Shaping a nanobody against a YCII-related domain-containing protein

The target is a YCII-related domain-containing protein, and the sequence here may represent just one domain of it. Its binding site is a patch of helices and loops, bordered by strand residues, that mixes acidic side chains with hydrophobic ones.

Target sequence: MIHHTMIVAFDHPIPASELDQYLKEFEELAQGFDPVESVTTRPHIRVPGDDHAPVAVASAVLQLRVRDLDALNATFTMPGAADLIKRWQSRHPYKAVWVNHEPLE

The binder is a nanobody (VHH), which starts as: EVQLLESGGGEVQPGGSLRLSCAASGFPFEKYNLSWYRQAPGKQREWVSVITDSGRAYYAESVKGRFTISRDNAKNTLYLQMSSLRAEDTAVYYCAKLGGFYWVNDTSYWGQGTLVTVKP

Backbone model:
Amino acid sequence: MIHHTMIVAFDHPIPASELDQYLKEFEELAQGFDPVESVTTRPHIRVPGDDHAPVAVASAVLQLRVRDLDALNATFTMPGAADLIKRWQSRHPYKAVWVNHEPLE
Amino acid sequence: EVQLLESGGGEVQPGGSLRLSCAASGFPFEKYNLSWYRQAPGKQREWVSVITDSGRAYYAESVKGRFTISRDNAKNTLYLQMSSLRAEDTAVYYCAKLGGFYWVNDTSYWGQGTLVTVKP
Repeated sequence: MIHHTMIVAFDHPIPASELDQYLKEFEELAQGFDPVESVTTRPHIRVPGDDHAPVAVASAVLQLRVRDLDALNATFTMPGAADLIKRWQSRHPYKAVWVNHEPLE
Repeated sequence: EVQLLESGGGEVQPGGSLRLSCAASGFPFEKYNLSWYRQAPGKQREWVSVITDSGRAYYAESVKGRFTISRDNAKNTLYLQMSSLRAEDTAVYYCAKLGGFYWVNDTSYWGQGTLVTVKP
């Protein structure tokens, strides 16, 4: 099993309902794609300590679980992903980083 | 420039078979994942299948066990073997080279499509 973990950070605060919609659209897209074993997303939990972050505080984490490297490669052409990214980048600009890793258990 | 040209569509009876082809040019074919999509009248375009650069195939649930995607890297050609065809498979079928998450400067490319009609 391989995890693809993406951390997204919107450039400006967005309403919680907008973040929830983004995460739901991503989950629905990934759940319908054969190479994806499972998808999990979670919003950031805001705490006062966040005000001291030296670089940035992210908005959410999104994780795909795939069987192997071939399945991971296929997710980079996931149907609807380019459209979802284009729409949400236009609506609320954001930055993303990701890492492909073994399950953390 | 990227070009994708589908062929092999036509009319077929329920339970019949067709083989679609997509001739590709303008990119290093063997390095890319390639997909089939379809669009029925009045519906949004839907994903059918993808084959990875290593040759692994994945399918939409509605076509699993009936359709087989394959590629011939020496001929720069993508194939879709369709069998056990049903009325709901009637659509224009498109070959696609999609932009992905990390293809920031890459765009999705589509063929013109080939019509498959499964008679009622």

Numbering runs sequentially along each chain and follows no antibody scheme. All structures and binding outcomes here are computed predictions, not measurements.

In the starting model, the binder's first recognition loop, CDR1, meets target Asn73. CDR2 lies across target Ala71 and Ala74 and reaches the acidic Asp34, Asp68 and Asp70, while CDR3 covers a hydrophobic area around target Phe76. The binder's framework also touches the target, at Phe33, Asp34 and Pro79. Each trial makes replacements in the reference, the best design so far, and is judged against it.

1. If we swap in Tyr58Leu, does the binder hold the target any differently? Result: yes, it is predicted to lose hold. In CDR2, Tyr58 rests against target Asp34, Pro35, Ala71 and Ala74 and hydrogen-bonds to the Ala71 backbone. The leucine variant cannot be placed reliably on the target. A shorter, branched side chain probably covers this surface less well than a broad ring. The starting design remains the reference.

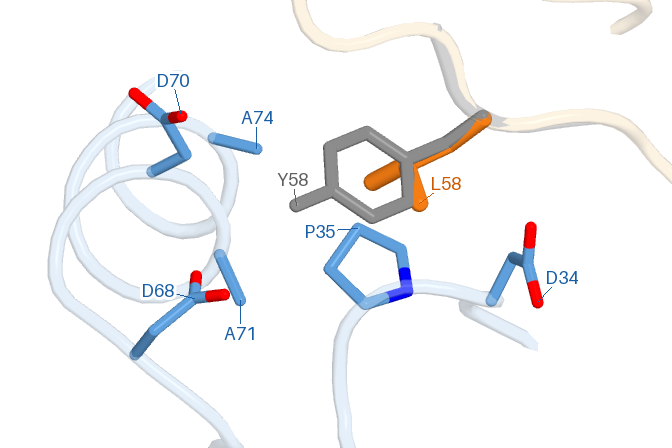
Tyr58Leu overlaid on the reference pose, with the old side chain gray, the new one orange, and target residues including Asp34, Pro35 and Ala71 blue. These views use one predicted model apiece and draw its polar contacts as dashes; the text counts only contacts that most of the models share.

2. Does Thr52Trp+Gly100Met bind less well than the reference? Result: yes, less well in the prediction. Thr52 in CDR2 sits against target Ala74, and Gly100 in CDR3 grazes target Phe76. The variant's binding position is uncertain. Tryptophan may be too bulky for threonine's space, though either replacement could be responsible.

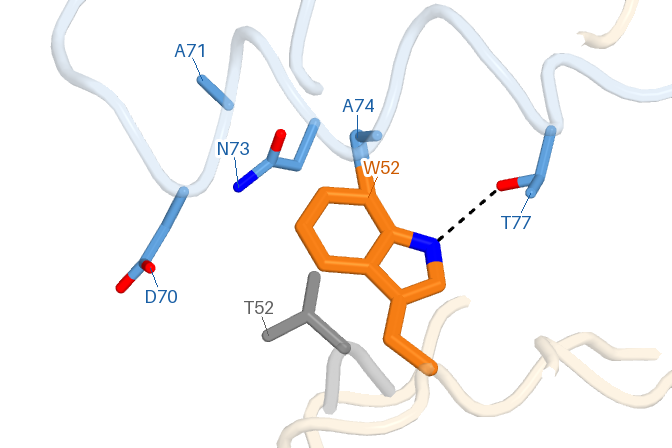
Thr52Trp beside target Asp70, Asn73 and Ala74.

3. Does Phe101Val bind more tightly or more loosely than the reference? Result: neither; it is expected to bind about as well. Phe101 in CDR3 contacts target Phe76, Met78, Ala81 and Ile85. Valine meets target Phe76, Thr77, Ala81 and Ala82, and forms a backbone-to-backbone hydrogen bond with Phe76. These rearranged contacts may make up for the missing ring. The reference keeps phenylalanine.

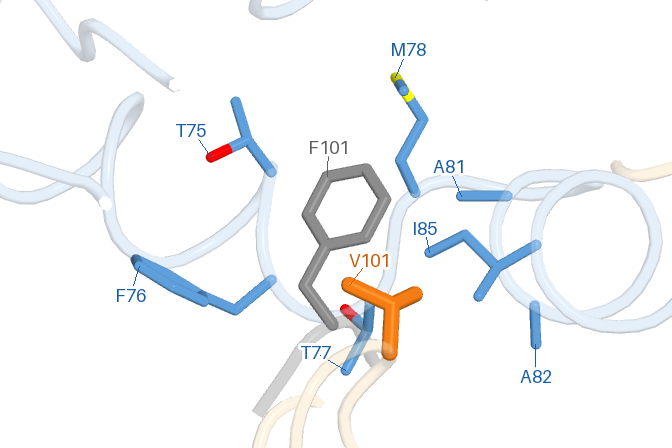
Phe101Val among target Phe76, Thr77, Ala81 and Ile85.

4. Does Leu98Pro+Thr107Lys bring about stronger binding? Result: no, modelled binding weakens. Both positions are in CDR3, where Leu98 brushes target Thr77 and Thr107 makes no lasting target contact. Such sparse contacts do not explain the loss, and the variant has no dependable placement. Proline restricts the backbone and could distort the loop, but it is not tested alone.

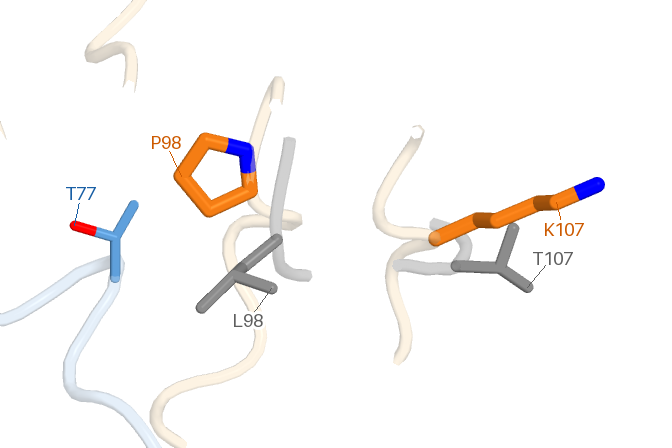
Leu98Pro+Thr107Lys shown with target Thr77.

5. With Tyr59Leu+Phe101Arg swapped in, does the binder's hold change? Result: yes, its predicted hold loosens. Tyr59 in CDR2 hydrogen-bonds to target Asp34 through its backbone, which leucine could in principle also do. Phe101 lies in the hydrophobic area around target Phe76, where burying arginine's charge would probably be costly. That remains an inference, since the replacements come together and yield no trustworthy complex.

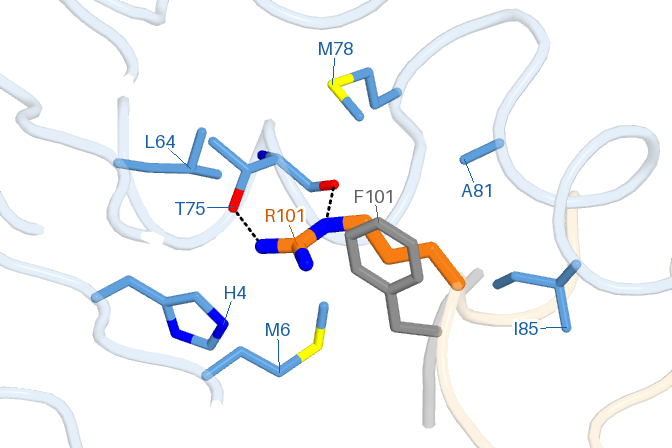
Phe101Arg near target Met78, Ala81 and Ile85.

6. Does Arg56Glu+Tyr58Ile bind less well than the reference? Result: yes, computed binding is weaker. Arg56 in CDR2 forms a salt bridge with target Asp68 and leans on Asp70. Glutamate would bring a negative charge to these acids, while isoleucine removes the ring from binder position 58. Either could hurt, and the variant's contacts are too uncertain to tell.

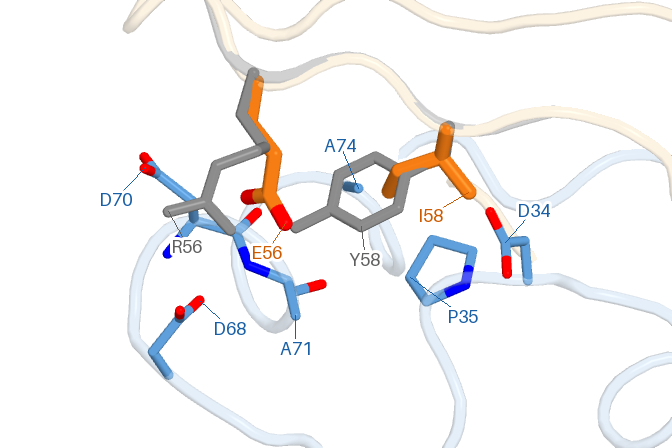
Arg56Glu+Tyr58Ile overlaid on the reference pose, with target Asp34, Pro35, Asp68 and Asp70.

7. Is binding tighter or looser with Tyr58Arg? Result: looser, according to the prediction. Arginine might seem a natural partner for target Asp34, but no reliable bound arrangement emerges. Tyrosine also covers target Pro35, Ala71 and Ala74, and a flexible, charged side chain is probably a poor match for that nonpolar surface.

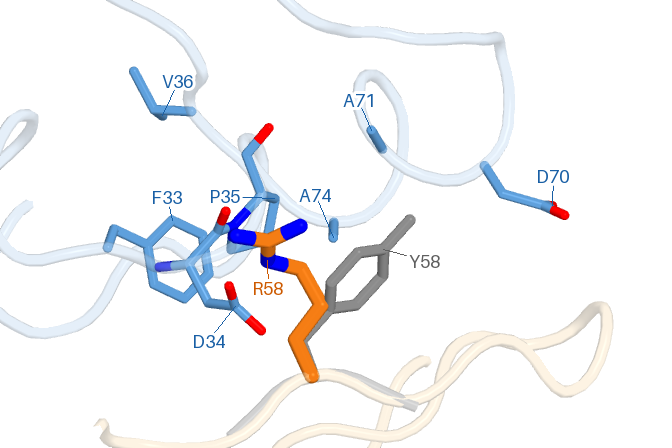
Tyr58Arg overlaid on the reference pose, with target Asp34, Pro35, Ala71 and Ala74.

8. Does Tyr58His+Tyr102Pro strengthen binding? Result: no, binding is predicted to weaken. Histidine offers a smaller, more polar ring to the surface around target Pro35. In CDR3, proline removes the aromatic side chain that lies against target Phe76 and Trp98. The variant's placement is unresolved, and the two effects cannot be separated.

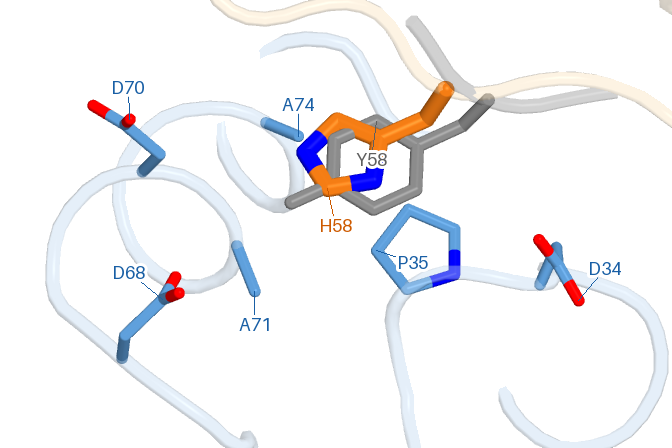
Tyr58His beside target Asp34, Pro35, Ala71 and Ala74.

9. If we swap in Arg56Phe+Tyr59Asn, does the binder hold on differently? Result: yes, it is expected to lose hold. Phenylalanine cannot reproduce Arg56's salt bridge to target Asp68, which is one plausible cause. Without a dependable model of the complex, we cannot tell whether binder Asn59 keeps the backbone hydrogen bond to target Asp34.

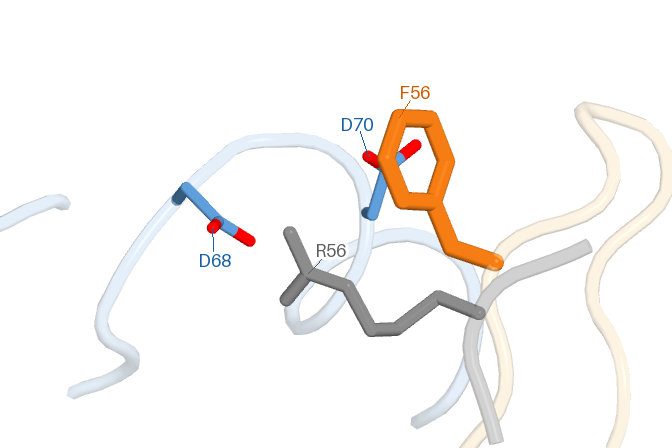
Arg56Phe alongside target Asp68 and Asp70.

10. Does Ser54Tyr bind less well than the reference? Result: yes, less well as modelled. Ser54 in CDR2 hydrogen-bonds to target Asp70, whereas the tyrosine variant finds no convincing position. Both side chains carry a hydroxyl, but tyrosine holds it much farther from the backbone, probably too far out to make the same bond.

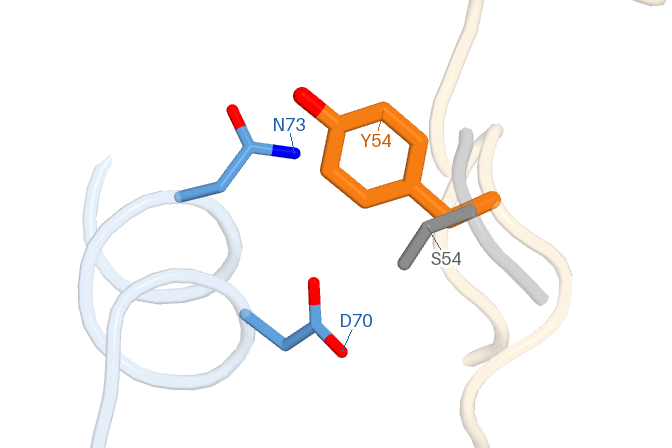
Ser54Tyr next to target Asp70 and Asn73.

11. Does Tyr58Phe bind more tightly or more loosely than the reference? Result: more tightly, in the prediction. The ring keeps its contacts with target Asp34, Pro35, Ala71 and Ala74 and adds Asp70. The hydrogen bond to the Ala71 backbone disappears, and binder Val50 eases away from target Phe33. This suggests that the ring is what matters, and that the hydroxyl may not repay the cost of leaving water. Tyr58Phe is carried forward in the new reference.

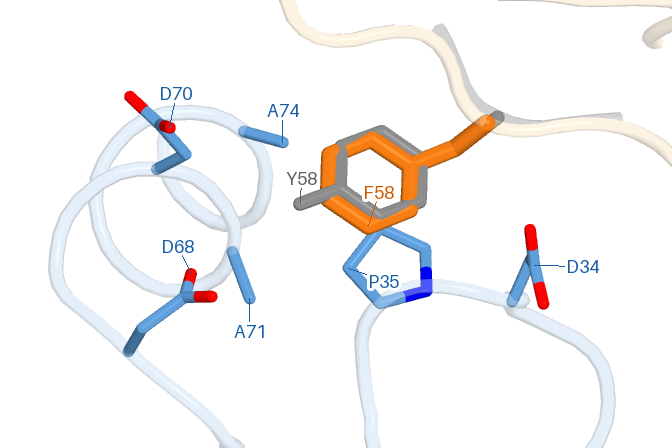
Tyr58Phe with target Asp34, Pro35, Asp70, Ala71 and Ala74.

12. Does Thr52Ser+Leu98Thr bring about stronger binding than this reference? Result: no, predicted binding weakens sharply. Binder Thr52 rests on target Ala74, and binder Leu98 now sits against target Thr77. Both replacements remove nonpolar surface, which may leave these contacts underfilled. The variant cannot be positioned with confidence, and neither replacement can be singled out.

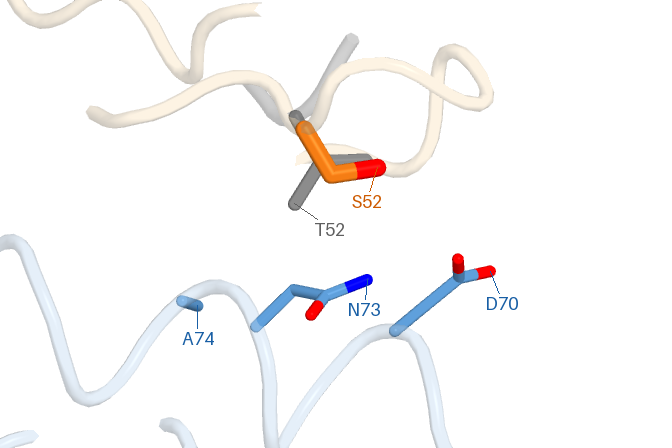
Thr52Ser near target Asp70, Asn73 and Ala74.

13. Does swapping in Val50Asn alter the binder's hold? Result: yes, its computed hold is far weaker. Val50 in CDR2 only skims target Phe33, Ala74 and Thr77, so its contacts alone do not explain so large a loss. The variant has no reliable placement. Asparagine's amide may lack hydrogen-bond partners in this largely nonpolar space.

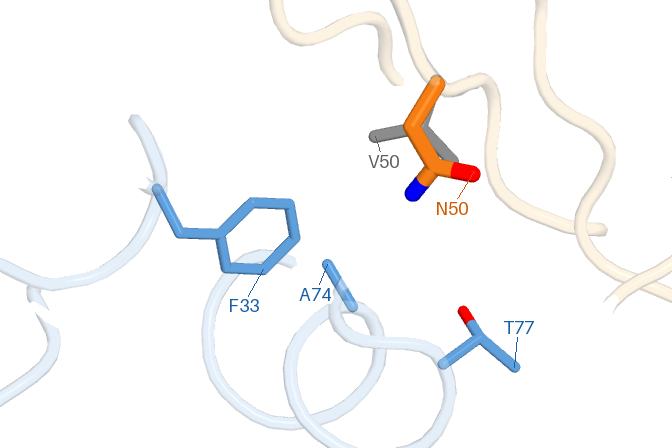
Val50Asn with target Phe33, Ala74 and Thr77.

14. Does Val50Phe bind less well than the reference? Result: yes, it is predicted to bind far less well. A larger hydrophobic side chain might have firmed up valine's light touch on target Phe33, yet no credible complex appears. Taken with the asparagine trial, this suggests that binder position 50 needs to be both compact and nonpolar.

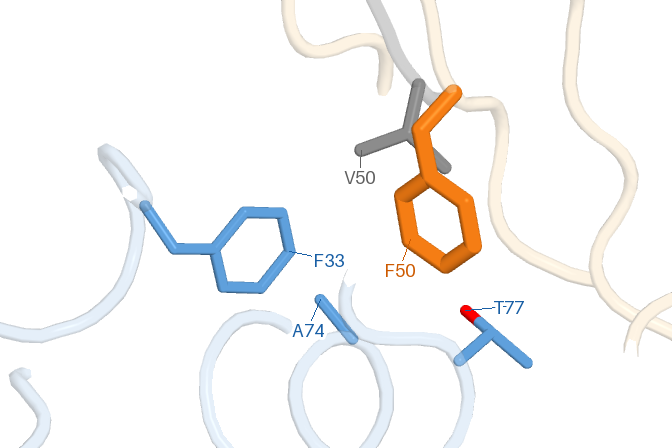
Val50Phe beside target Phe33, Ala74 and Thr77.

15. Is binding tighter or looser with Arg56Tyr? Result: far looser, as modelled. In this reference, Arg56 forms salt bridges with target Asp68 and Asp70. Tyrosine can donate a hydrogen bond but carries no positive charge, and its contacts are unresolved. Because this replacement stands alone, it gives more direct support to the idea that the charge pairing matters.

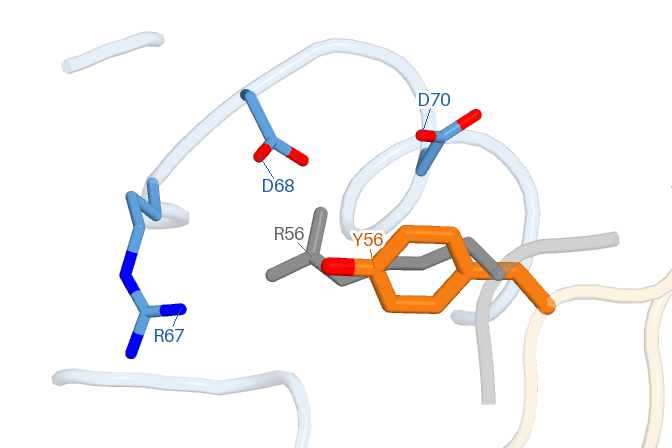
Arg56Tyr alongside target Arg67, Asp68 and Asp70.

16. Does Asn33Tyr produce stronger binding? Result: no, expected binding falls steeply. Asn33 in CDR1 hydrogen-bonds to both the backbone and the side chain of target Asn73. With tyrosine, the binder has no clear position on the target. A long aromatic side chain probably cannot reproduce the small amide's close-range bonding.

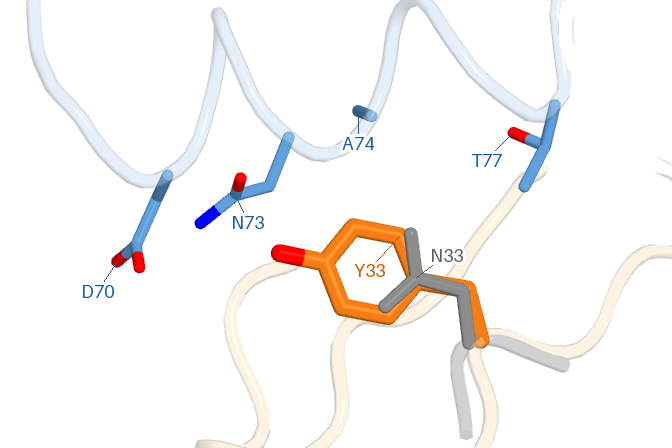
Asn33Tyr near target Asn73, Ala74 and Thr77.

17. If we swap in Arg56Leu+Leu98Asn, does the binder hold on differently? Result: yes, its predicted hold is much weaker. Leucine at position 56 gives up the salt bridges to target Asp68 and Asp70, while asparagine at 98 replaces a hydrophobic partner of target Thr77. No dependable complex emerges. The loss fits the other Arg56 trials, though both replacements may contribute.

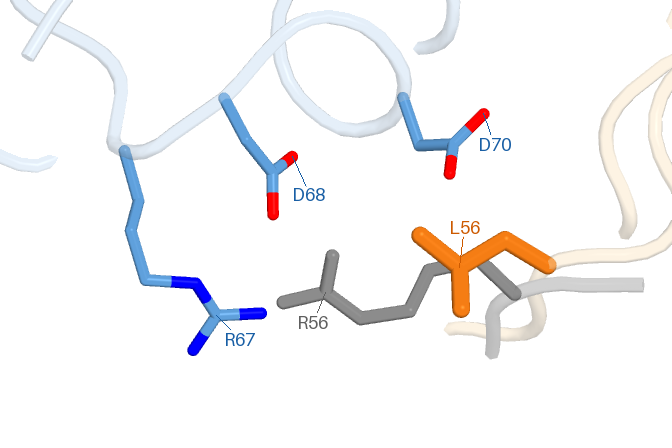
Arg56Leu with target Arg67, Asp68 and Asp70.

18. Does Thr52Val+Gly100Leu bind less well than the reference? Result: no, it is predicted to bind far better. Where threonine meets target Ala74, valine also reaches Asp70 and Asn73. Leucine settles against target Phe76, which glycine only grazes, and binder Asn33 gains a hydrogen bond to target Thr77. Valine keeps threonine's shape while trading a hydroxyl for a methyl, and leucine adds a hydrophobic side chain beside an aromatic ring. Closer nonpolar packing is the likely explanation, but the credit belongs to the pair. Both are carried forward.

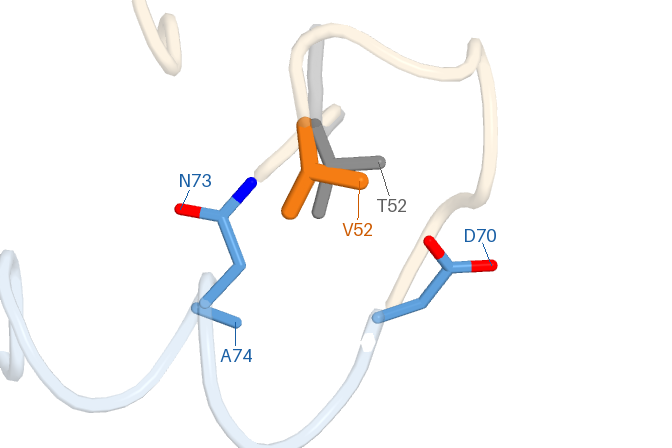
Thr52Val beside target Asp70, Asn73 and Ala74.

19. Does Phe101Tyr bind more tightly or more loosely than the reference? Result: neither; computed binding is about the same. Phe101 now contacts target Thr75, Phe76, Ala81, Ala82 and Ile85, and its backbone hydrogen-bonds to that of Phe76. Tyrosine preserves all of this and adds target Met78. The hydroxyl seems tolerated without being useful, so phenylalanine stays.

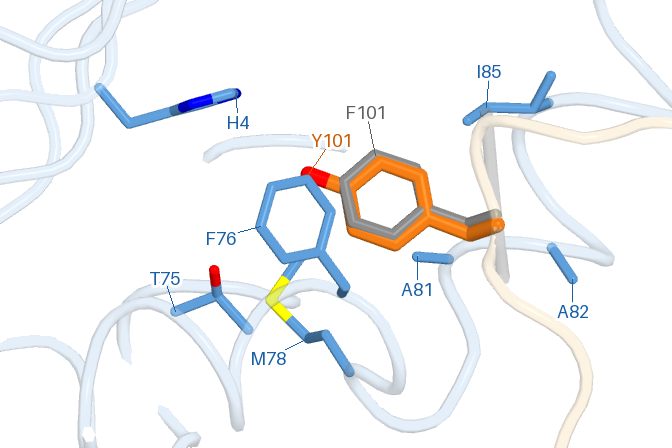
Phe101Tyr among target Phe76, Met78, Ala81 and Ile85.

The best design overall is Thr52Val+Tyr58Phe+Gly100Leu, from trial 18. It is predicted to bind far better than the starting nanobody, with moderate confidence in the modelled interface.

Final sequence: EVQLLESGGGEVQPGGSLRLSCAASGFPFEKYNLSWYRQAPGKQREWVSVIVDSGRAFYAESVKGRFTISRDNAKNTLYLQMSSLRAEDTAVYYCAKLGLFYWVNDTSYWGQGTLVTVKP

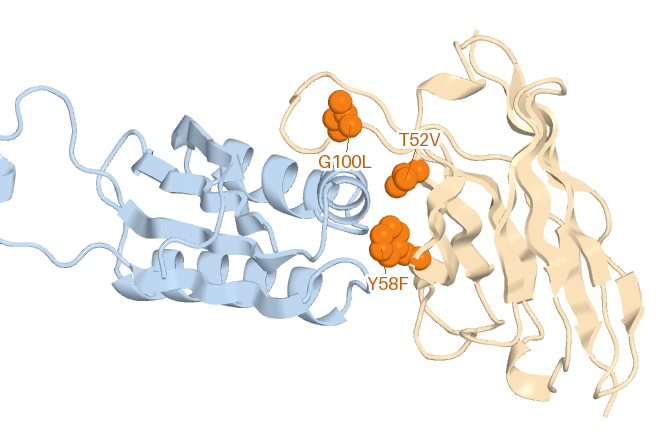
The whole final complex, with the target pale blue, the binder pale orange, and the side chains from Thr52Val, Tyr58Phe and Gly100Leu as orange spheres.

So what does this target want from a binder? The predictions favor nonpolar side chains of carefully matched size. Phenylalanine is the best residue tried at binder position 58, over target Pro35, Ala71 and Ala74. Valine at 52 and leucine at 100 are favored together, against target Ala74 and Phe76 respectively. Binder position 101 is more forgiving, with valine and tyrosine each about matching phenylalanine.

Around that packing, the predictions favor keeping a positive Arg56 facing target Asp68 and Asp70, a small Ser54 bonding to target Asp70, and the amide of Asn33 bonding to target Asn73. Binder Leu98 covers target Thr77, and binder Tyr102 reaches target His4, Met6, Phe76 and Trp98, although neither is varied alone. The binder's Tyr37, Trp47, Asp53 and Lys64 also make contacts but go untested.

The predictions argue against removing the binder's positive charge at 56, putting tyrosine at 33 or 54, using leucine or arginine at 58, and making Val50 polar or bulky. Tryptophan or serine at 52, polar residues at 98, arginine at 101 and proline at 98 or 102 also look best avoided, though that evidence comes only from paired replacements.